# Editing a nanobody against an anti-sigma factor antagonist

The target is an anti-sigma factor antagonist from the Bacteroidota/Chlorobiota group.

Target sequence: MQFSEERTGKFYVLNVSGRLDASTSSSFEEKLTSIIDSGEKNILINFKELDYISSMGLRVLLQAAKKVKVSQGSISLCEMKDNILEVFDIAGFTQVFQIYKTYNDAVA

Starting nanobody, numbered sequentially along the chain: QVQLVESGGGLVQAGGSLRLSCAASGRTSGIPSMAWFRQAPGKEREFVAAVNWNGGTKYADSVKGRFTISRDNAKNTVFLQMNSLKPEDTAVYYCAALDLDDGGSYDDVFNYWGQGTQVTVSS

Folding the sequences together gives this model.
Amino acid sequence: MQFSEERTGKFYVLNVSGRLDASTSSSFEEKLTSIIDSGEKNILINFKELDYISSMGLRVLLQAAKKVKVSQGSISLCEMKDNILEVFDIAGFTQVFQIYKTYNDAVA
Amino acid sequence: QVQLVESGGGLVQAGGSLRLSCAASGRTSGIPSMAWFRQAPGKEREFVAAVNWNGGTKYADSVKGRFTISRDNAKNTVFLQMNSLKPEDTAVYYCAALDLDDGGSYDDVFNYWGQGTQVTVSS
């Protein structure tokens, strides 16, 4: 699992590649917690290169969204492959997160 | 561990109604989403409806406007009210739950499934 980071306008962008499963979810949690604790309030996660997400990956994401909301911030998601978006849709997470089809829509 | 038990299935004439129930028991405190799926003979299991703990809902296009999902959080029970039933709705209906407190690795989002209840709609 690989991360890269950038800023675009008001957003702190986290690009995620590979798989979010039991073996990688702790690294994802550490990265998100670090970003939130540094004071970033407008976080965009780019899932363009994400191939798989498990229930553990979903848990990390939801906990991070709760944490940043305490700081009056938000987490937005973009660029999900169809299979990943279907997972979020069925689990009801499209009502929890602001999800954009494209990066450009998310940062506009 | 979570156990899911469906009930309310049966035989009904086209145009009729049924109400399915799914009771969750055991450790239920970490369940943010529950759903109904169905599987007709010779077909893949398909999504029907889901409800999250905040009351948000999602429906498959084929059932929208006819089926209503609801949830009694106090009793950890989810219901599927099925109106205007068609022969195409004939299937085994499965209840499913997502439990975010389960730290195991799973290939599916929903990590708990019931045994299913048969719904048969006669023409």

Every structure and every effect on binding described here is a computed prediction, and none has been measured.

## CDR3 and its neighbours

Design 1 applies S33E+L100D+G103V to the starting nanobody, the first parent. In CDR1, S33 hydrogen-bonds to the backbone of target A91. In CDR3, L100 packs against target R59 and F93, while G103 grazes target M56. The design comes out behind in the prediction and is dropped. It has no reliable pose, so its contacts cannot be read. Placing new negative charges near nonpolar surface may be costly, but no single edit can be blamed.

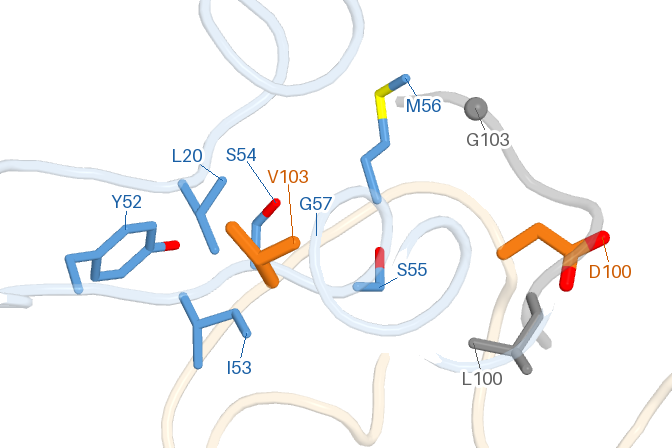
L100D and G103V, laid onto the parent's pose near target S54, S55 and M56, with old side chains gray, new ones orange and target residues blue. Each close-up shows one of several predicted models, with close polar atoms joined by dashes; a bond that most other predictions lack is treated as absent in the text.

Design 2 is K58Y+L100F+Y106R. K58 in CDR2 forms a salt bridge with target D89, L100 lies on target R59 and F93, and Y106 in CDR3 brushes target S54 and S55. The combination is predicted to be neutral, so the parent stays. Y58 packs on target I90 instead, and R106 just reaches target S54. F100 keeps the leucine's partners, adds target L58 and makes a backbone hydrogen bond to target R59. The new packing may offset the lost salt bridge.

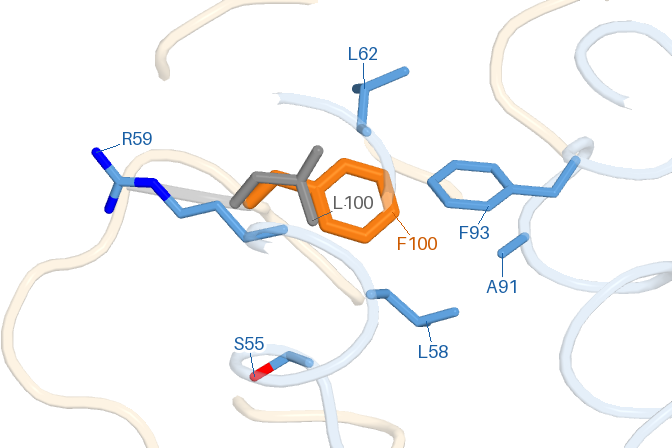
L100F among target L58, R59, L62 and F93.

Design 3, L100W+D102P, changes the leucine on target R59 and F93 together with a CDR3 aspartate that has no stable contact. The predicted effect is negative, and the edits are discarded. No dependable pose emerges. Tryptophan's bulk or proline's restricted backbone could each disturb the loop.

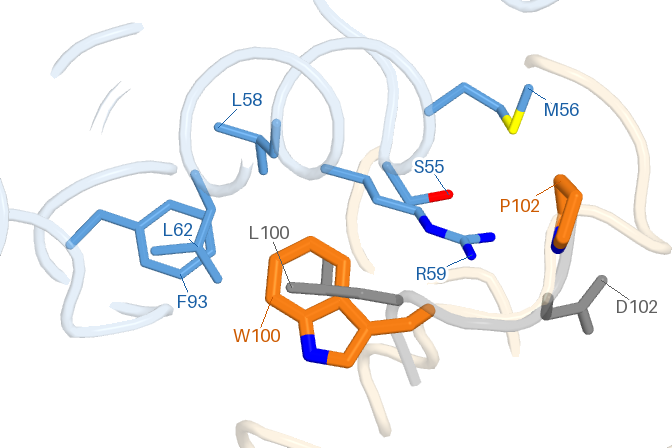
L100W and D102P near target M56, R59, L62 and F93.

Design 4 makes the single CDR3 edit S105G, at a serine that only skims target A22. It comes out level with the parent in the prediction and is not kept. The glycine lightly touches target M56, suggesting that one marginal contact has replaced another.

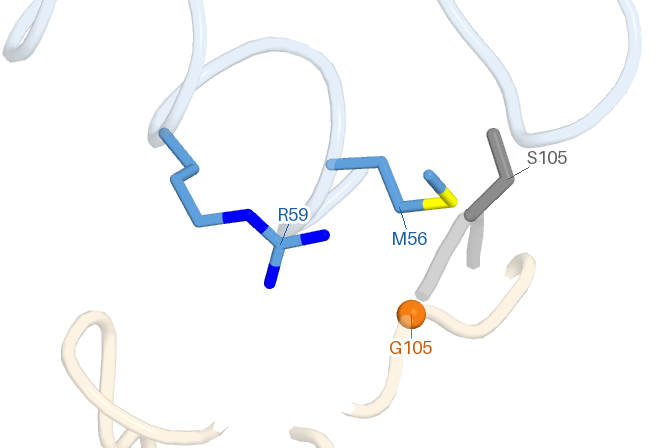
S105G near target M56 and R59, with the old binder laid onto the new pose.

## CDR1 and the start of CDR3

Design 5 is P32W, at a CDR1 proline with no lasting contact to the target. The predicted effect is large and positive, and this design becomes the parent. W32 packs against target L62, F93 and V96 and hydrogen-bonds to the backbone of target A91, while binder S33 gives up its own bond there. Tryptophan seems well matched to the site: its broad ring can cover a hydrophobic patch while its ring NH can donate a hydrogen bond.

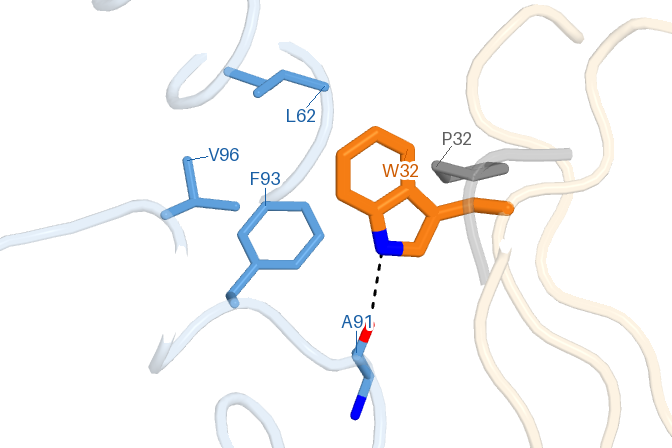
P32W with target L62, A91, F93 and V96.

Design 6 tests L98H, at a CDR3 leucine that rests against target S55. It comes out far behind in the prediction and is rejected. The complex has no trustworthy pose, so the reason is uncertain. A rigid, polar ring may fit poorly where the leucine supports the meeting of loop and target.

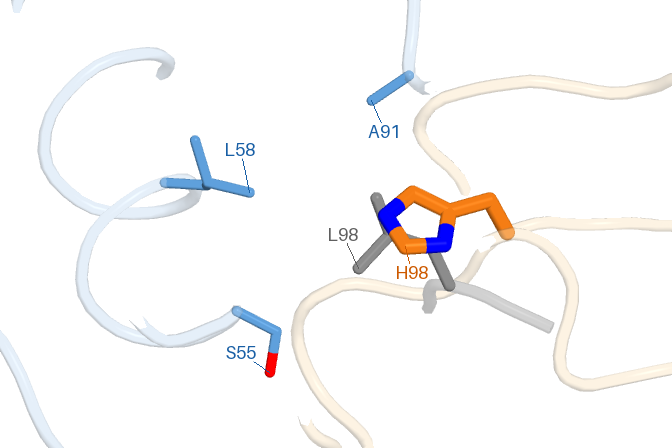
L98H near target S55, L58 and A91.

Design 7, L98F+L100D, replaces that leucine on target S55 and the one on target R59 and F93. The pair is predicted to be deleterious, and the parent stands. F98 packs on target S55, L58 and F93, and D100 forms a salt bridge with target K66. Binder W53 and N111 also gain packing, but W32 loses its hydrogen bond to target A91. That bond and the packing of L100 may be worth more than an exposed salt bridge, which has to compete with water.

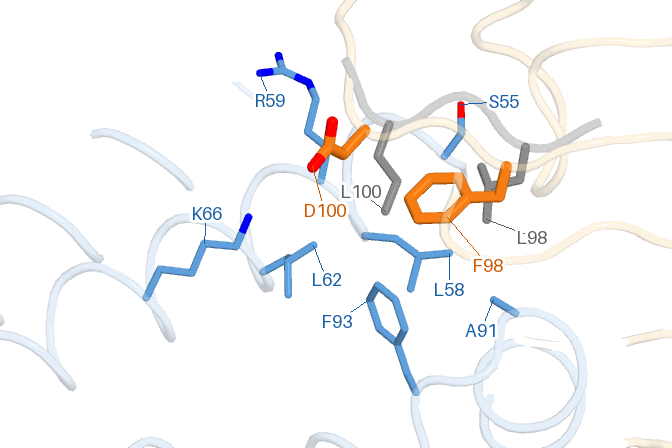
L98F and L100D with target S55, L58, R59, K66 and F93.

Design 8 combines W32L+W53N+D108S. W32 covers target L62, F93 and V96 and bonds to target A91, and W53 in CDR2 grazes target V96. D108 in CDR3 hydrogen-bonds through its backbone to target S55. The design falls behind in the prediction and is set aside. L32 retains only target F93, N53 has no steady partner, and S108 preserves the backbone bonds. Despite small packing gains elsewhere, reduced coverage of the hydrophobic patch is the likeliest cause, though the edits are not tested separately.

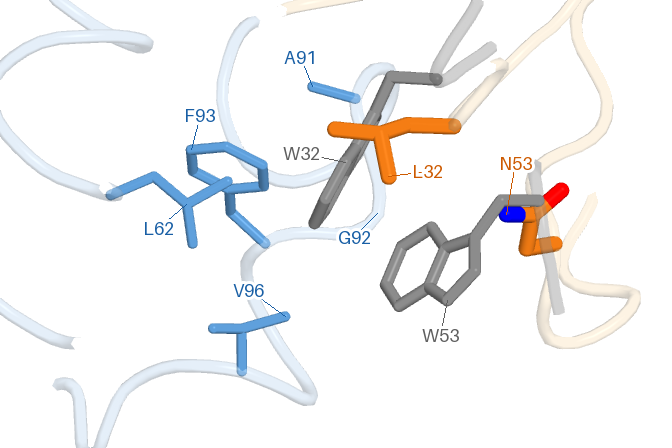
W32L and W53N near target L62, A91, F93 and V96.

## Along CDR3 and the target's S55 region

Design 9 is G104A+D108E. G104 lightly touches target M56, and D108 makes the backbone bonds to target S55. The predicted effect is neutral, and neither edit is carried forward. A104 has no regular contact. E108 keeps a backbone-to-backbone bond with target S55 and makes another backbone hydrogen bond to target Y52. Contacts made by the main chain can survive a change of side chain, which probably explains the tolerance.

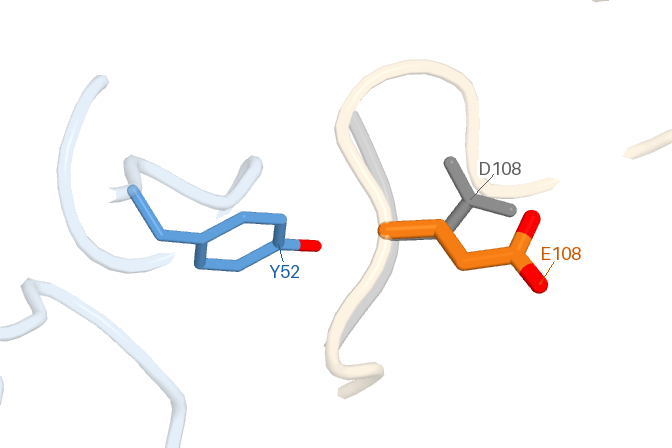
D108E beside target Y52.

Design 10 applies L100W+D102P to the parent that carries W32. Here L100 packs on target R59 and F93, and D102 just reaches target R59. The predicted effect is strongly negative, so the parent is retained. Yet W100 packs on target L58, R59, L62 and F93 and makes a backbone hydrogen bond to R59, against which P102 also packs. These contacts do not explain the loss. Crowding is one possibility, since W100 and W32 would share target L62 and F93, but the pair also fared poorly before W32 was present.

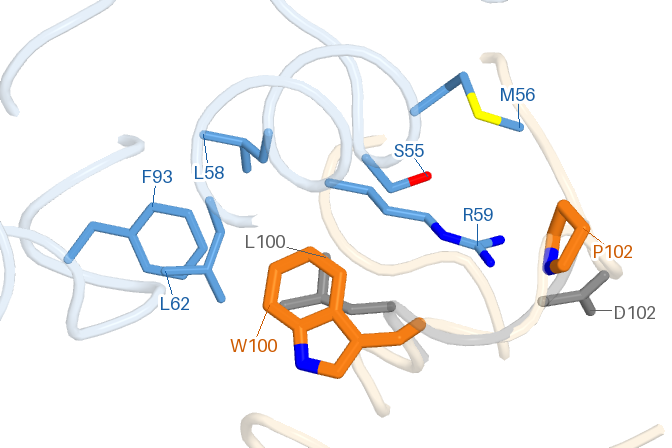
L100W and D102P with target L58, R59, L62 and F93.

Design 11, D102S+D108E, alters the aspartate that grazes target R59 and the one whose backbone holds target S55. It is predicted to be neutral and is not adopted. S102 makes a backbone hydrogen bond to target R59, and E108 maintains the bonds to target S55. Binder Y106 loses a backbone bond to target S54, so gain and loss may cancel.

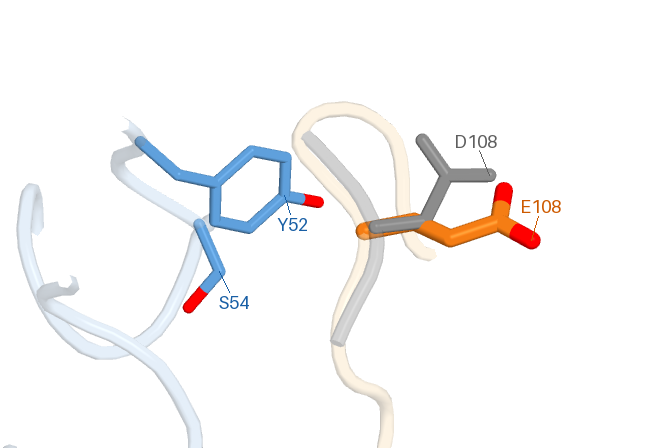
D108E near target Y52 and S54.

Design 12 is D107H+V109S+F110G. D107 hydrogen-bonds with target A22 and Y52 while sitting near the like charge of target D21. V109 packs on target V87, and F110 on target I90. The design comes out behind in the prediction and is abandoned. The pose shifts: H107 lands on target V87, S109 and G110 make no steady contact, and binder W32 trades packing on target V96 for A91. Losing the hydrophobic side chains and the bonds at 107 plausibly outweighs any relief from charge repulsion.

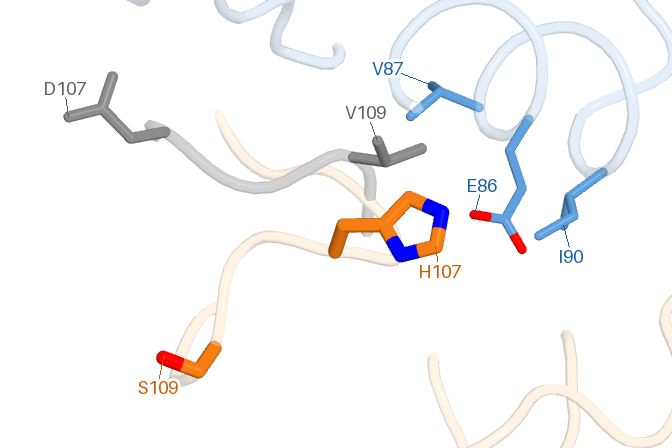
D107H and V109S near target E86, V87 and I90, with the old binder laid onto the new pose.

Design 13 tries G104V alone, where the glycine skims target M56. The prediction puts it level with the parent, which remains in place. Valine touches target M56 just as faintly, so this position appears to contribute little to the interface.

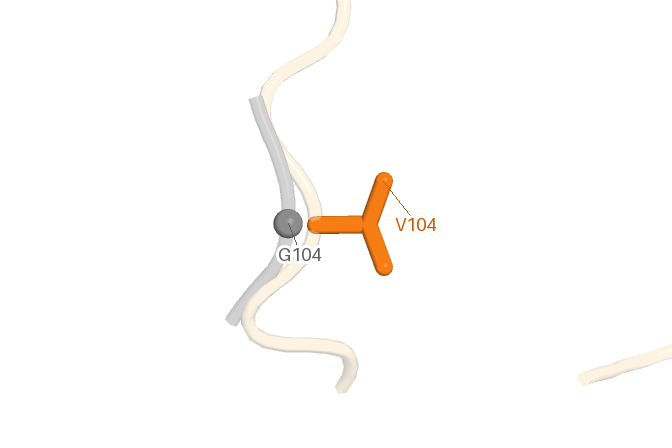
G104V, with no target residue close enough to be drawn.

## CDR2 and CDR3

Design 14 combines N52W+D102P+G104V. Binder N52 in CDR2 packs on target G92, while D102 and G104 graze target R59 and M56, respectively. The set is predicted to be beneficial, and all three edits pass into the new parent. W52 packs on target A91, G92 and Q95 and hydrogen-bonds to the backbone of target I90. P102 packs on target R59, and V104 stays marginal. Binder N54 and Y106 lose hydrogen bonds.

Because glycine has no side chain, target G92 may let a flat ring lie close to the backbone. That makes W52 a plausible source of the gain, especially as G104V alone is predicted to be neutral, but its share cannot be separated from that of P102.

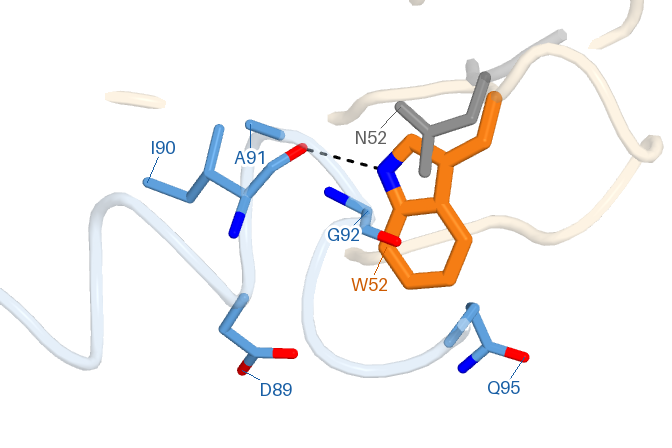
N52W with target I90, A91, G92 and Q95.

Design 15 is S33N+N54K+D108L. In this parent, S33 lightly touches target A91, binder N54 brushes target Q95, and D108 keeps its backbone bonds to target S55. The predicted effect is negative, and the edits are left behind. N33 bonds to the backbone of target I90 and A91, K54 finds no steady partner, and L108 preserves the backbone bonds. Binder D101 gains a salt bridge with target R59, but L100 leaves target F93, and W52 loses its bond to target I90 and its packing on A91. N33 may be competing with W52 for the same stretch of target.

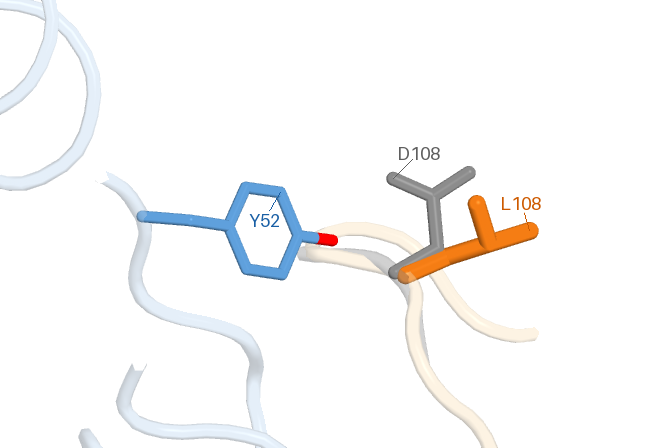
D108L beside target Y52.

Design 16 makes the CDR3 edits D99S+Y106R. D99 has no consistent contact, and Y106 skims target S54, S55 and M56. The design comes out ahead in the prediction and becomes the parent. Both new residues merely graze target S55. Binder D107 gains packing on target D21, while L98 loses its packing and L100 loses target F93. The contacts offer no clear explanation. A less negative loop might suit the neighbourhood of target D21, but neither edit is tested alone.

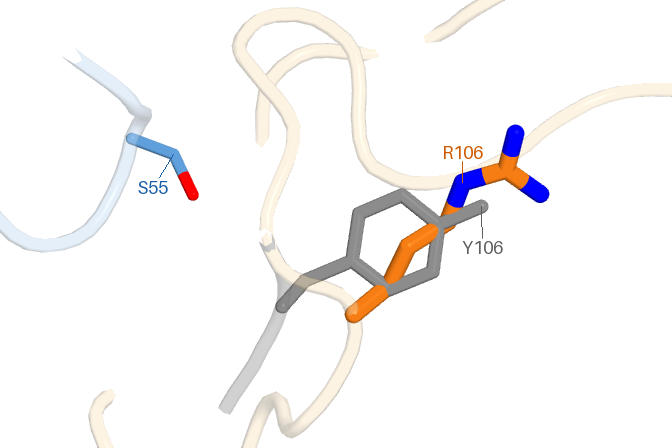
Y106R near target S55.

Design 17 tests L100Y, at a leucine that now packs only on target R59. It is predicted to be strongly deleterious and is not kept. Y100 packs on target L62 instead, and binder N111 loses its hydrogen bond to target S55. A large ring with a polar group may fit badly here and displace the loop. That would agree with the tryptophan designs and with the apparent tolerance of phenylalanine in design 2.

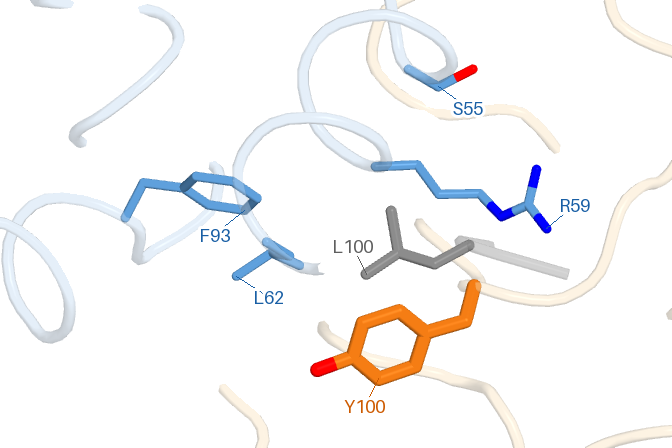
L100Y near target S55, R59, L62 and F93.

## The interface as a whole

The best design overall is design 16, carrying P32W+N52W+D99S+D102P+G104V+Y106R. It comes out far ahead of the starting nanobody in the prediction, and its interface is modelled with confidence.

Its sequence: QVQLVESGGGLVQAGGSLRLSCAASGRTSGIWSMAWFRQAPGKEREFVAAVWWNGGTKYADSVKGRFTISRDNAKNTVFLQMNSLKPEDTAVYYCAALSLDPGVSRDDVFNYWGQGTQVTVSS

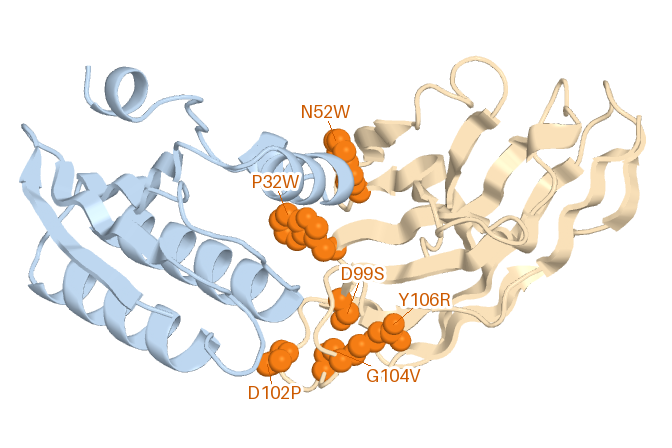
The whole final complex, with the target pale blue, the binder pale orange and the side chains that differ from the start shown as orange spheres.

The predictions favor large aromatic side chains that can also donate a hydrogen bond around the target's I90 to V96 segment. The clearest case is W32, which covers target L62, F93 and V96 and bonds to the backbone of A91. Binder W52 plays a similar role over target G92, although its benefit is seen only in combination.

Around these rings, the favored design keeps hydrophobic side chains: W53 on target V96, V109 on target V87, and F110 and framework F47 on target I90. Binder K58 supplies a positive charge for target D89. In CDR3, L100 and P102 pack on target R59, while D107, the backbone of 108 and N111 hydrogen-bond with target A22, Y52, S54 and S55. The side chains at 104, 105 and 108 appear comparatively free to vary.

The predictions disfavor histidine at 98 and tyrosine at 100, along with combinations that put tryptophan or aspartate at 100, shrink W32, strip the side chains from 107 to 110 of their contacts, or disturb the backbone bonds made by W32 and W52. Leucine remains the best-supported choice at both 98 and 100, where extra contacts alone do not bring better predicted binding.